Fitting a nanobody to a BadM/Rrf2 family regulator

How does a binder grip a surface where charged side chains, which are comfortable in water, lie among scattered nonpolar ones? Covering a charge costs hydration, and the binder has to repay that cost. This is the problem posed by a largely helical site on a bacterial transcriptional regulator of the BadM/Rrf2 family. All structures and binding effects here are computed from models, not measured.

The target sequence: MFISTRGRYALRVMIDLAETSNGEYVPMKTIAERQDISLKYLERILPILKKNGLVEGIQGKGGGYRLCRAPEKYPVGEILRLTEGDLAPVACLECGAAPCDRRNECRTIGMWEKLDSLINDYFDGVTIADLMKK

The starting nanobody: QVQLVESGGGLVQPGGSLRLSCVASGFTGSFYLSNWFRQAPGKEREFVAGVTRKGKLTYYADSVKGRFTVSRDDAKNTVYLQMNSLKPEDTGVYYCKRFPRGESEPLWGQGTQVTVSS

A model of the two together, with the target as the first chain:
């Protein structure tokens, strides 16, 4: 499992909106400046979040993005699965992996399946609210 | 070929109740997060409710908090949305969205119509 820049930046965007918007729409340019993330990169992230119901967006002047739930209602796992895809710890458990013809004989697979469950349950138990400063 | 099929929609009077179900077919694995969304005519699809694996966390849009309850029965591969005290504003097509274990994309159902009208 490898959490890329895309996952990390998506979380920073969500935290930024949670801490600053006060229900108002925040322009993408403002997020870019505050988070030191290129506007081009945000143009890849924010539409994914909007399409999947994590943020609301308004086009045009005075537009931008805002959260559509309270911060404690955003499991981190939801965000990471949308940006990283599958959160599997090893290739055998990844989406689209070729079938492992030795799966029933693999002595370590039970350990990896337990780790996969632990990783996914952990991220689903952490919320954006847990990551905010006081 | 995995399909999510929503059911339980219909016409109901204001103040009434409905229970939606979302059943996975063609899939024997498990699901992580599961969410409900709805879409009124001419509006964008909006988040309604969500539930994490084992039901440890449930979360709701402010517009439905206290009236709707999301739950899941993993033995039946089913997610439920209990909708009480329904209002005309709740009218729309209700979709379930689930994150299957081992897949990179969430699955969406085809939706079930809910109409709240006197």
């Amino acid at each position: 499992m490898f959490i890329s820049t895309r996952g990390r930046y998506a979380l920073r965007v969500m935290i930024d909106l949670a801490e600053t918007s006060n229900g108002e729409y925040v322009p993408m340019k403002t997020i870019a400046e505050r988070q030191d993330i290129s506007l081009k990169y945000l143009e890849r992230i924010l539409p994914i979040l909007k399409k999947n119901g994590l943020v609301e967006g308004i086009q045009g002047k005075g537009g931008g993005y805002r959260l559509c739930r309270a911060p404690e209602k955003y499991p981190v796992g939801e965000i990471l699965r949308l940006t990283e895809g599958d959160l599997a710890p090893v290739a055998c458990l990844e989406c689209g992996a070729a079938p492992c013809d030795r799966r029933n004989e693999c002595r370590t697979i039970g350990m990896w399946e337990k780790l996969d469950s632990l990783i996914n349950d952990y991220f689903d138990g952490v919320t954006i609210a847990d990551l905010m400063k006081k | 070929q995995v399909q999510l099929v929503e059911s339980g929609g219909g016409l109901v009077q204001p103040g009434g109740s409905l229970r939606l179900s979302c059943v996975a077919s063609g899939f024997t694995g498990s699901f992580y997060l599961s969410n409900w969304f709805r879409q009124a005519p001419g509006k964008e699809r909006e988040f309604v409710a969500g539930v994490t694996r084992k039901g440890k966390l449930t979360y709701y849009a402010d517009s439905v908090k206290g009236r709707f309850t999301v739950s899941r029965d993993d033995a039946k591969n089913t997610v439920y949305l209990q909708m009480n005290s329904l209002k005309p504003e709740d009218t729309g097509v209700y979709y379930c969205k689930r994150f299957p274990r081992g897949e990179s994309e969430p699955l969406w159902g085809q939706g079930t119509q809910v109409t709240v009208s006197s």

Residues are numbered sequentially along each chain, without an antibody scheme. Every substitution is in the binder, and each candidate is made from and compared with the incumbent, the best design so far.

Does Y32N weaken or strengthen the binder's association with the target? It is predicted to weaken it. Tyr32, in CDR1, lies against the target's Arg81 and Asn120 and hydrogen-bonds to Asp116. With asparagine, the model finds no reliable placement for the binder. Asparagine can hydrogen-bond too, but probably lacks the reach and broad face of the ring.

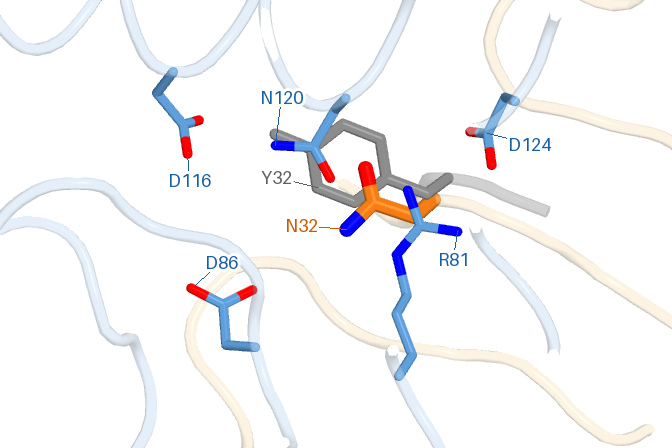
Y32N near the target's Arg81, Asp116 and Asn120, with the old side chain gray, the new one orange and target residues blue. The close-ups each come from a single predicted structure, whose polar contacts are dashed; only those that persist from model to model count as bonds in the text.

Is F99R a stronger binder, a weaker binder or no change? A weaker binder, by prediction. Phe99, in CDR3, rests on the target's Glu78, Arg81 and Leu82, while the arginine candidate has no dependable pose. Glu78 might seem to invite a positive charge, but Arg81 could repel it, and Leu82 offers only hydrocarbon.

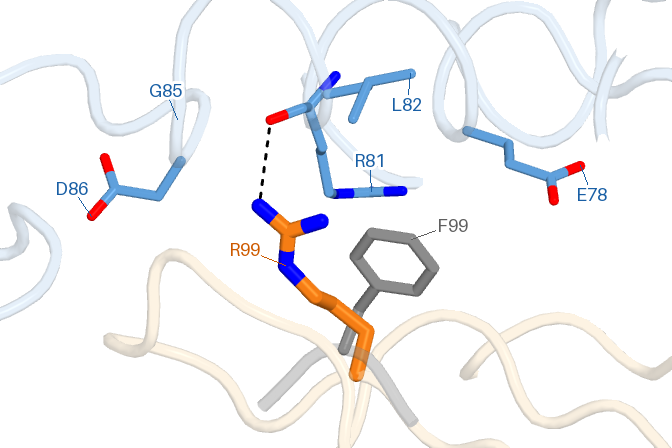
F99R beside the target's Glu78, Arg81 and Leu82.

Does binding survive F99K with R101P intact? No, it weakens in the model, and the binder's position becomes uncertain. Besides losing the Phe99 ring, CDR3 gives up Arg101, which forms a salt bridge with the target's Asp116 and a hydrogen bond to the backbone of Glu113. Either loss could be responsible.

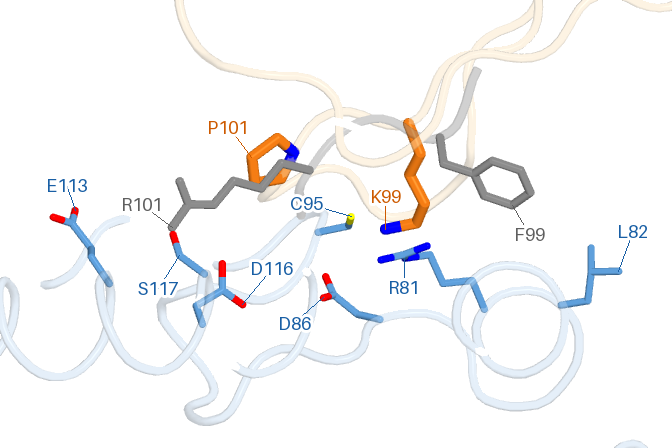
F99K and R101P with the target's Arg81, Leu82, Glu113 and Asp116.

True or false: S30I would outperform the incumbent? True, as computed, and it becomes the incumbent. Neither serine nor isoleucine at this CDR1 position keeps steady contact with the target. Elsewhere, the binder's Lys54 gains a salt bridge to the target's Asp121. The effect may be indirect, through loop shape, but the contacts do not show how.

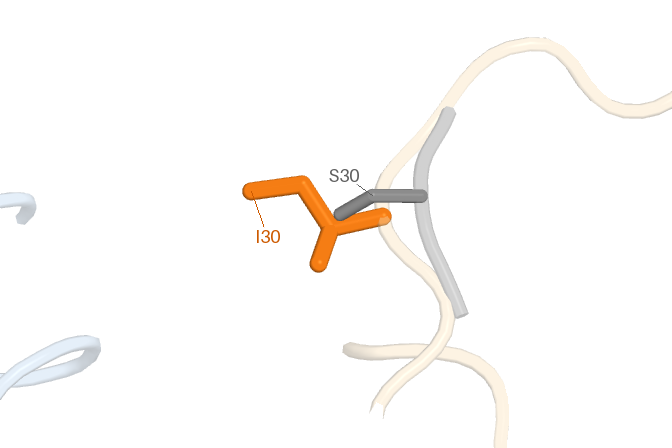
S30I, with no target residue close enough to be drawn.

What is the verdict on Y32D? Strongly detrimental in the prediction, with no trustworthy pose. Tyrosine's packing on the target's Arg81 and Asn120 is again removed, and a negative charge now replaces the group that hydrogen-bonded to Asp116. Repulsion between the two aspartates plausibly adds to the cost of losing the ring.

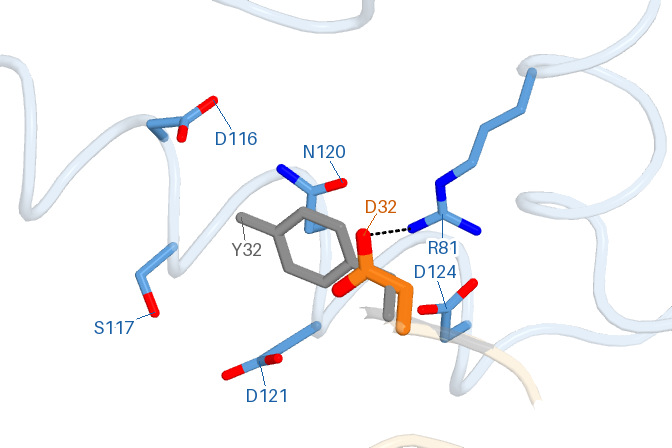
Y32D near the target's Arg81, Asp116 and Asn120.

Is S104A predicted to strengthen or weaken binding? Neither; it stays about the same, and the incumbent keeps Ser104. This CDR3 serine only grazes the target's Arg81, Gly85, Asp86 and Cys95, whereas alanine settles against Cys95. The hydroxyl appears dispensable, and the small nonpolar contact brings no evident gain.

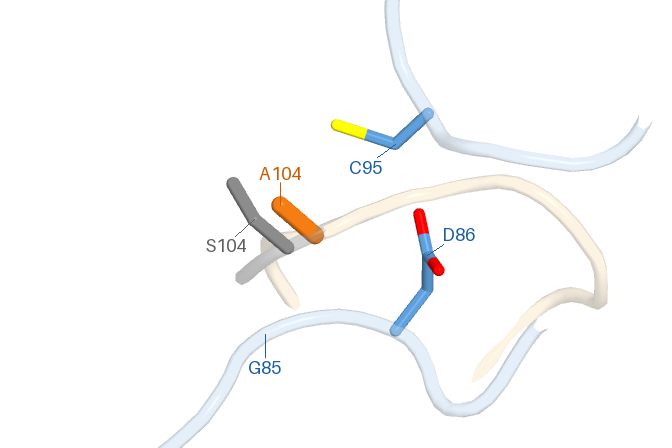
S104A beside the target's Gly85, Asp86 and Cys95.

Do F99V and P106L together weaken or strengthen the association? They are predicted to weaken it greatly, leaving no well-defined complex. Phe99 and Pro106, both in CDR3, share the target's Leu82. The replacements are still nonpolar, so greasiness alone seems insufficient: valine is shorter than phenylalanine, and leucine lacks proline's backbone restraint. Their effects cannot be separated here.

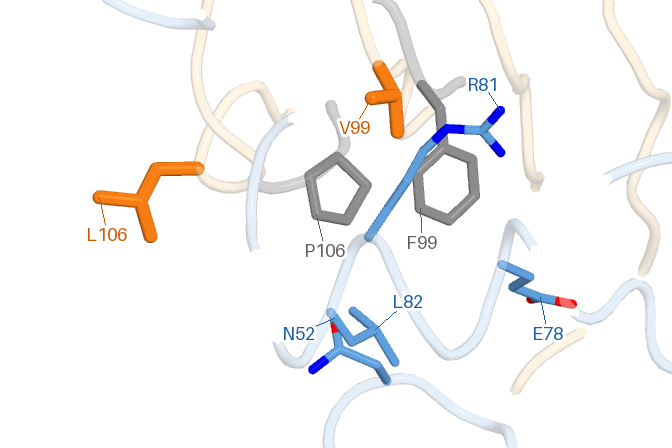
F99V and P106L around the target's Glu78, Arg81 and Leu82.

Where does N35R belong: stronger, weaker or unchanged? Much weaker, according to the model. Asn35, in CDR1, hydrogen-bonds to the target's Glu78. Arginine could in principle make that a salt bridge, yet the candidate fails to dock convincingly. A likely reason is that the long side chain cannot fit where a short amide does.

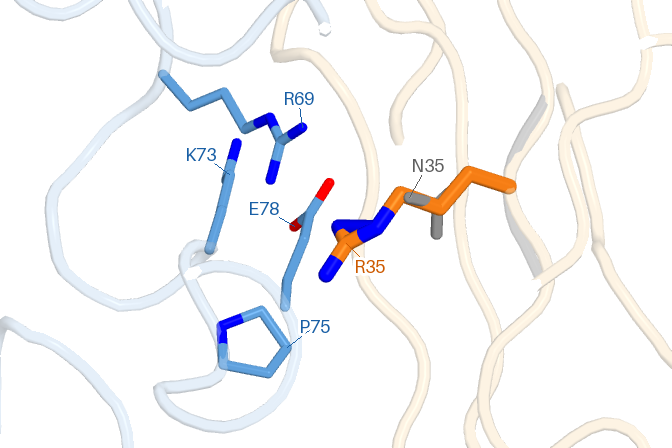
N35R, laid onto the earlier design's pose, with the target's Arg69, Lys73, Pro75 and Glu78.

Does binding come through Y32N with R101W intact? No, predicted binding falls sharply, and no clear pose remains. Both Tyr32 and Arg101 engage the target's Asp116, by a hydrogen bond and a salt bridge respectively. Y32N was already unfavorable in the starting design, and a bulky, neutral tryptophan may compound the damage.

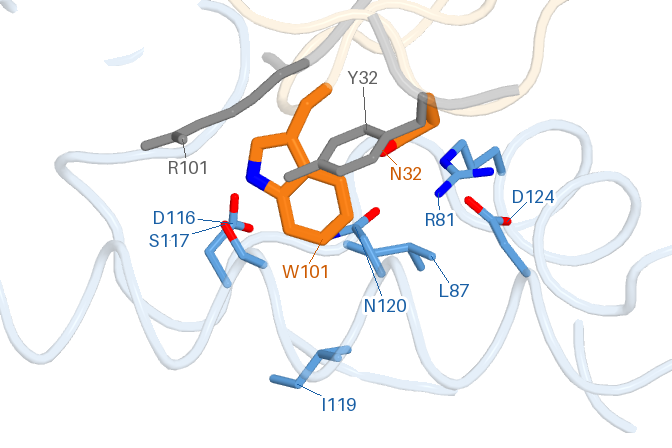
Y32N and R101W, laid onto the earlier design's pose, near the target's Arg81, Asp116 and Asn120.

True or false: T52S with E103F would beat the incumbent? True in the prediction, and both are carried forward. Position 52, in CDR2, skims the target's Asp124 before and after. In CDR3, Glu103 lay against the target's Cys95, while phenylalanine only brushes Gly85, Asp86 and Cys95. The binder's Phe37 also loses its packing on the target's Gly53. Removing a negative charge near Asp86 might help, but the contacts neither explain the gain nor assign it to one substitution.

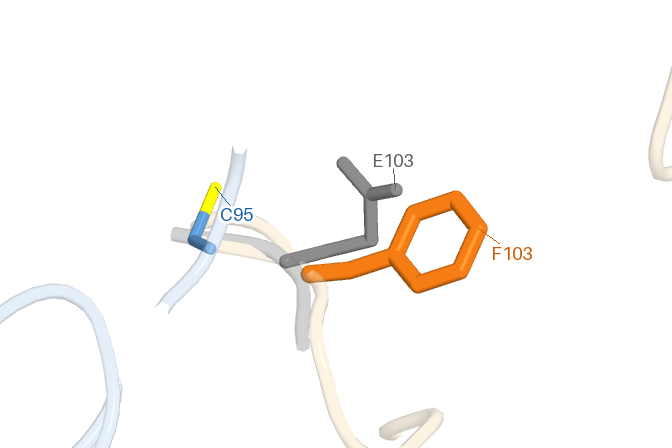
E103F beside the target's Cys95.

And the verdict on R101P alone? Severely detrimental, as modelled. Arg101 both leans on the target's Asp116 and pairs with its charge, and with proline the binder has no secure placement. Proline offers nothing to a carboxylate and may also distort CDR3.

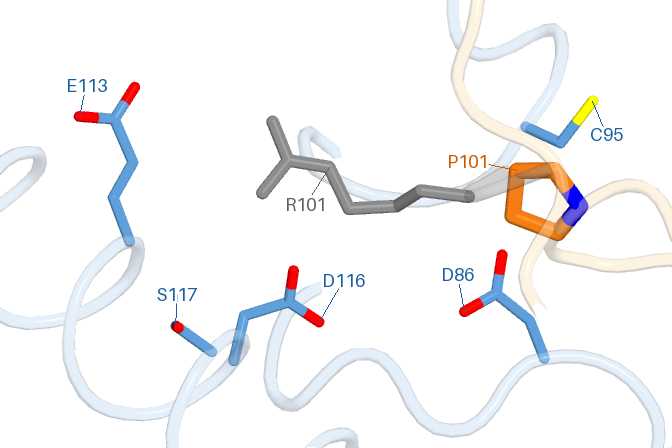
R101P near the target's Glu113, Asp116 and Ser117.

Is L33Y expected to strengthen or weaken binding? To weaken it greatly. Leu33, in CDR1, nestles against the target's Pro75, Glu78 and Asp124, and the tyrosine candidate yields no credible complex. The space probably suits a medium aliphatic side chain and cannot take a long, rigid ring.

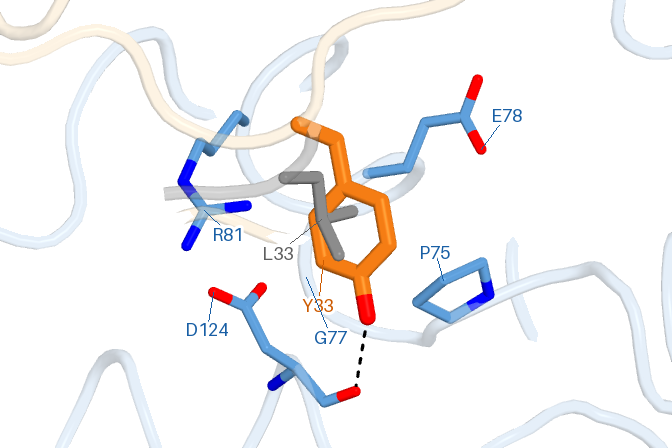
L33Y among the target's Pro75, Glu78 and Asp124.

Does S52A with R101H loosen or tighten the association? Neither, by prediction, so the incumbent stays. Position 52 still just touches the target's Asp124, and histidine replaces arginine's salt bridge to Asp116 with a hydrogen bond. The binder's Tyr32 loses its own bond to Asp116, while its Arg53 gains one to the target's Ser117. A polar partner for Asp116 may be enough at position 101, even without a full charge.

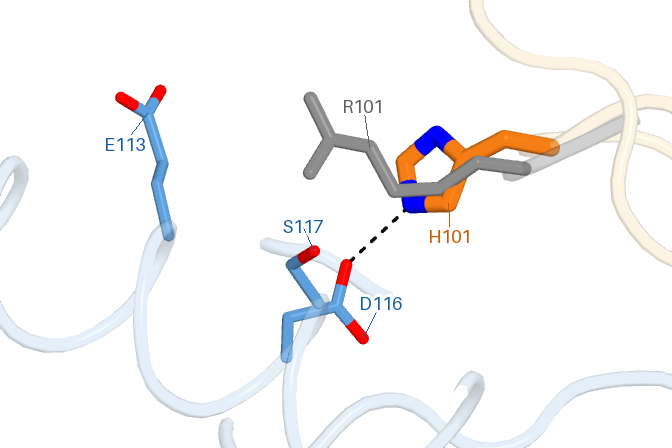
R101H near the target's Glu113, Asp116 and Ser117.

Is L33A with G102V stronger, weaker or unchanged? Far weaker in the model, with the pose unresolved. Alanine would leave much of Leu33's space against the target's Pro75, Glu78 and Asp124 empty. Gly102, in CDR3, hardly meets the target's Leu93 and Cys95, but may allow a backbone turn that valine resists. Either substitution could do the harm.

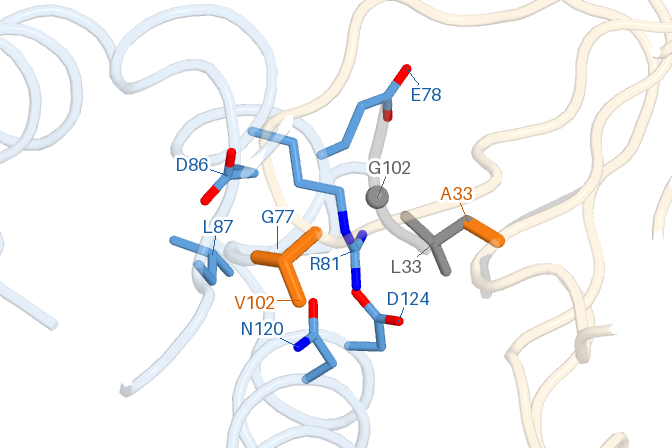
L33A and G102V, laid onto the earlier design's pose, with the target's Glu78, Arg81, Asp86 and Asp124.

Does binding survive K54S with S104A? Yes, and it is predicted to improve, so both enter the incumbent. By now Lys54, in CDR2, only grazes the target's Asp121, as does the serine replacing it; position 104 stays marginal near the target's Arg81 and Gly85.

The larger shifts are elsewhere. The binder's Tyr32 gains packing on Asp116, its Phe37 returns to Gly53, and its Tyr59 hydrogen-bonds to the backbone of Asp124. Meanwhile its Leu33 leaves Asp124, its Tyr59 leaves Lys73, and its Arg53 loses a salt bridge to Asp121. The interface seems to reseat itself. The earlier neutral result for S104A hints at K54S as the cause, but the background has changed since then.

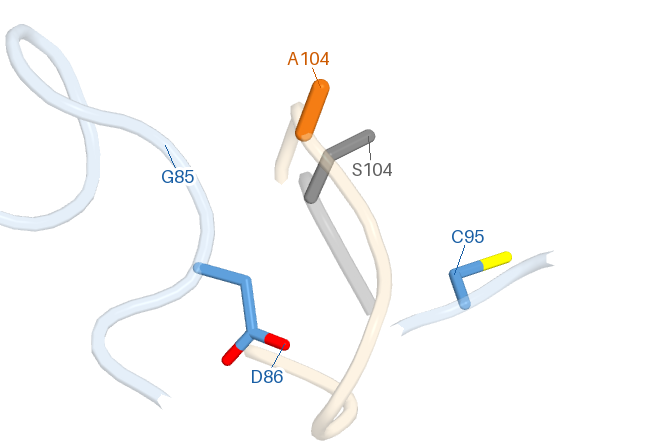
S104A with the target's Gly85, Asp86 and Cys95.

True or false: F99Y with R101L would outperform the incumbent? False; it is predicted to fall far short, with no settled binding mode. Tyrosine keeps a ring but adds a hydroxyl where Phe99 meets the target's Glu78, Arg81 and Leu82. Leucine cannot replace the salt bridges that Arg101 now makes to the target's Glu113 and Asp116. Since that loss could suffice, we cannot judge tyrosine on its own.

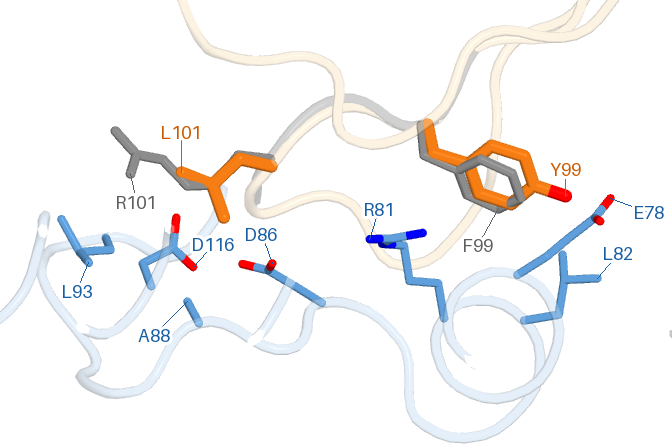
F99Y and R101L, laid onto the earlier design's pose, near the target's Glu78, Arg81, Leu82 and Asp116.

What is the verdict on L57Y? Beneficial, as computed, and it is kept. Leu57, in CDR2, scarcely reaches the target's Asp124 and Gly125, whereas tyrosine lies across both and Asp121 as well. The binder's Ser54 now hydrogen-bonds to Asp121 through side chain and backbone, and its Leu33 regains Asp124. The ring probably covers helical surface that leucine left open, steadying its neighbors.

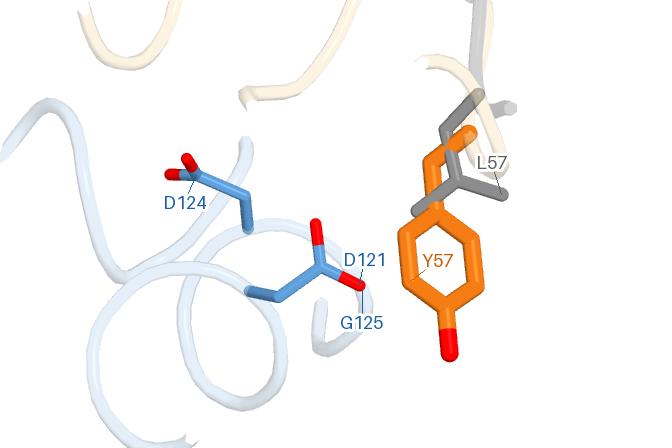
L57Y beside the target's Asp121, Asp124 and Gly125.

Is R101K predicted to strengthen or weaken binding? Neither; the two are about level, and arginine stays. Arginine bridges to the target's Glu113 and Asp116, while lysine retains the bridge to Asp116. As with histidine, this suggests that Asp116 is the partner that matters.

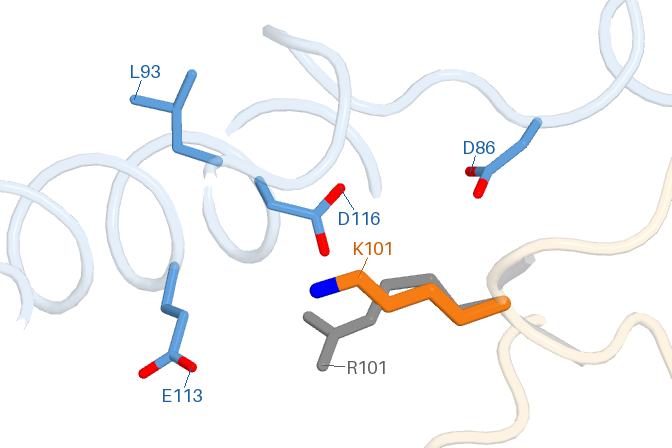
R101K near the target's Glu113 and Asp116.

The best design overall carries S30I, T52S, K54S, L57Y, E103F and S104A. It is predicted to bind far better than the start, with a confidently modelled interface.

Its sequence: QVQLVESGGGLVQPGGSLRLSCVASGFTGIFYLSNWFRQAPGKEREFVAGVSRSGKYTYYADSVKGRFTVSRDDAKNTVYLQMNSLKPEDTGVYYCKRFPRGFAEPLWGQGTQVTVSS

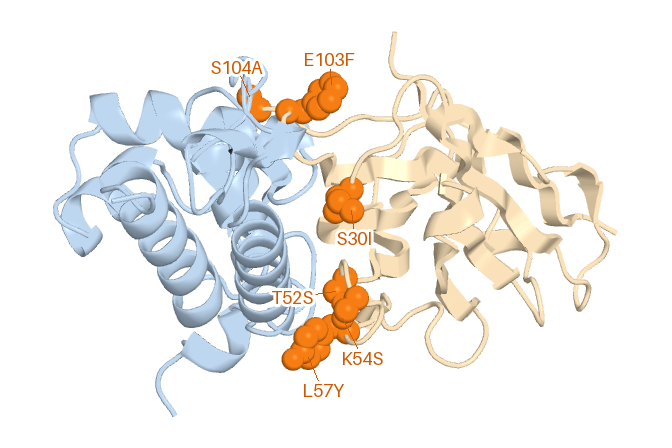
The whole final complex, with the target pale blue, the binder pale orange and the side chains that differ from the start as orange spheres.

So what does this target want from a binder? The predictions favor a core that matches its shape: Phe99 on the target's Glu78, Arg81 and Leu82, with Pro106 alongside; Leu33 against Pro75, Glu78 and Asp124; and a compact Asn35 bonding to Glu78, which the binder's Lys97 also pairs with. At the target's Asp116, they favor Tyr32 together with a hydrogen-bond donor at position 101, whether arginine, lysine or, tested only alongside S52A, histidine.

In CDR2, the favored arrangement lays Tyr57 over the target's Asp121, Asp124 and Gly125, with Ser52 and Ser54 bonding to Asp121 and Tyr59 to the backbone of Asp124. Ile30, Phe103 and Ala104 belong to the best design, though no direct contact explains a benefit from them.

The predictions argue against short polar or acidic residues at binder position 32, tyrosine at 33, arginine at 35 or 99, and proline at 101. Smaller side chains at 33 and 99 and bulky nonpolar ones at 101 are also suspect, though tested only in combination. In these models, a nearby opposite charge is not reason enough to replace a side chain that already fits.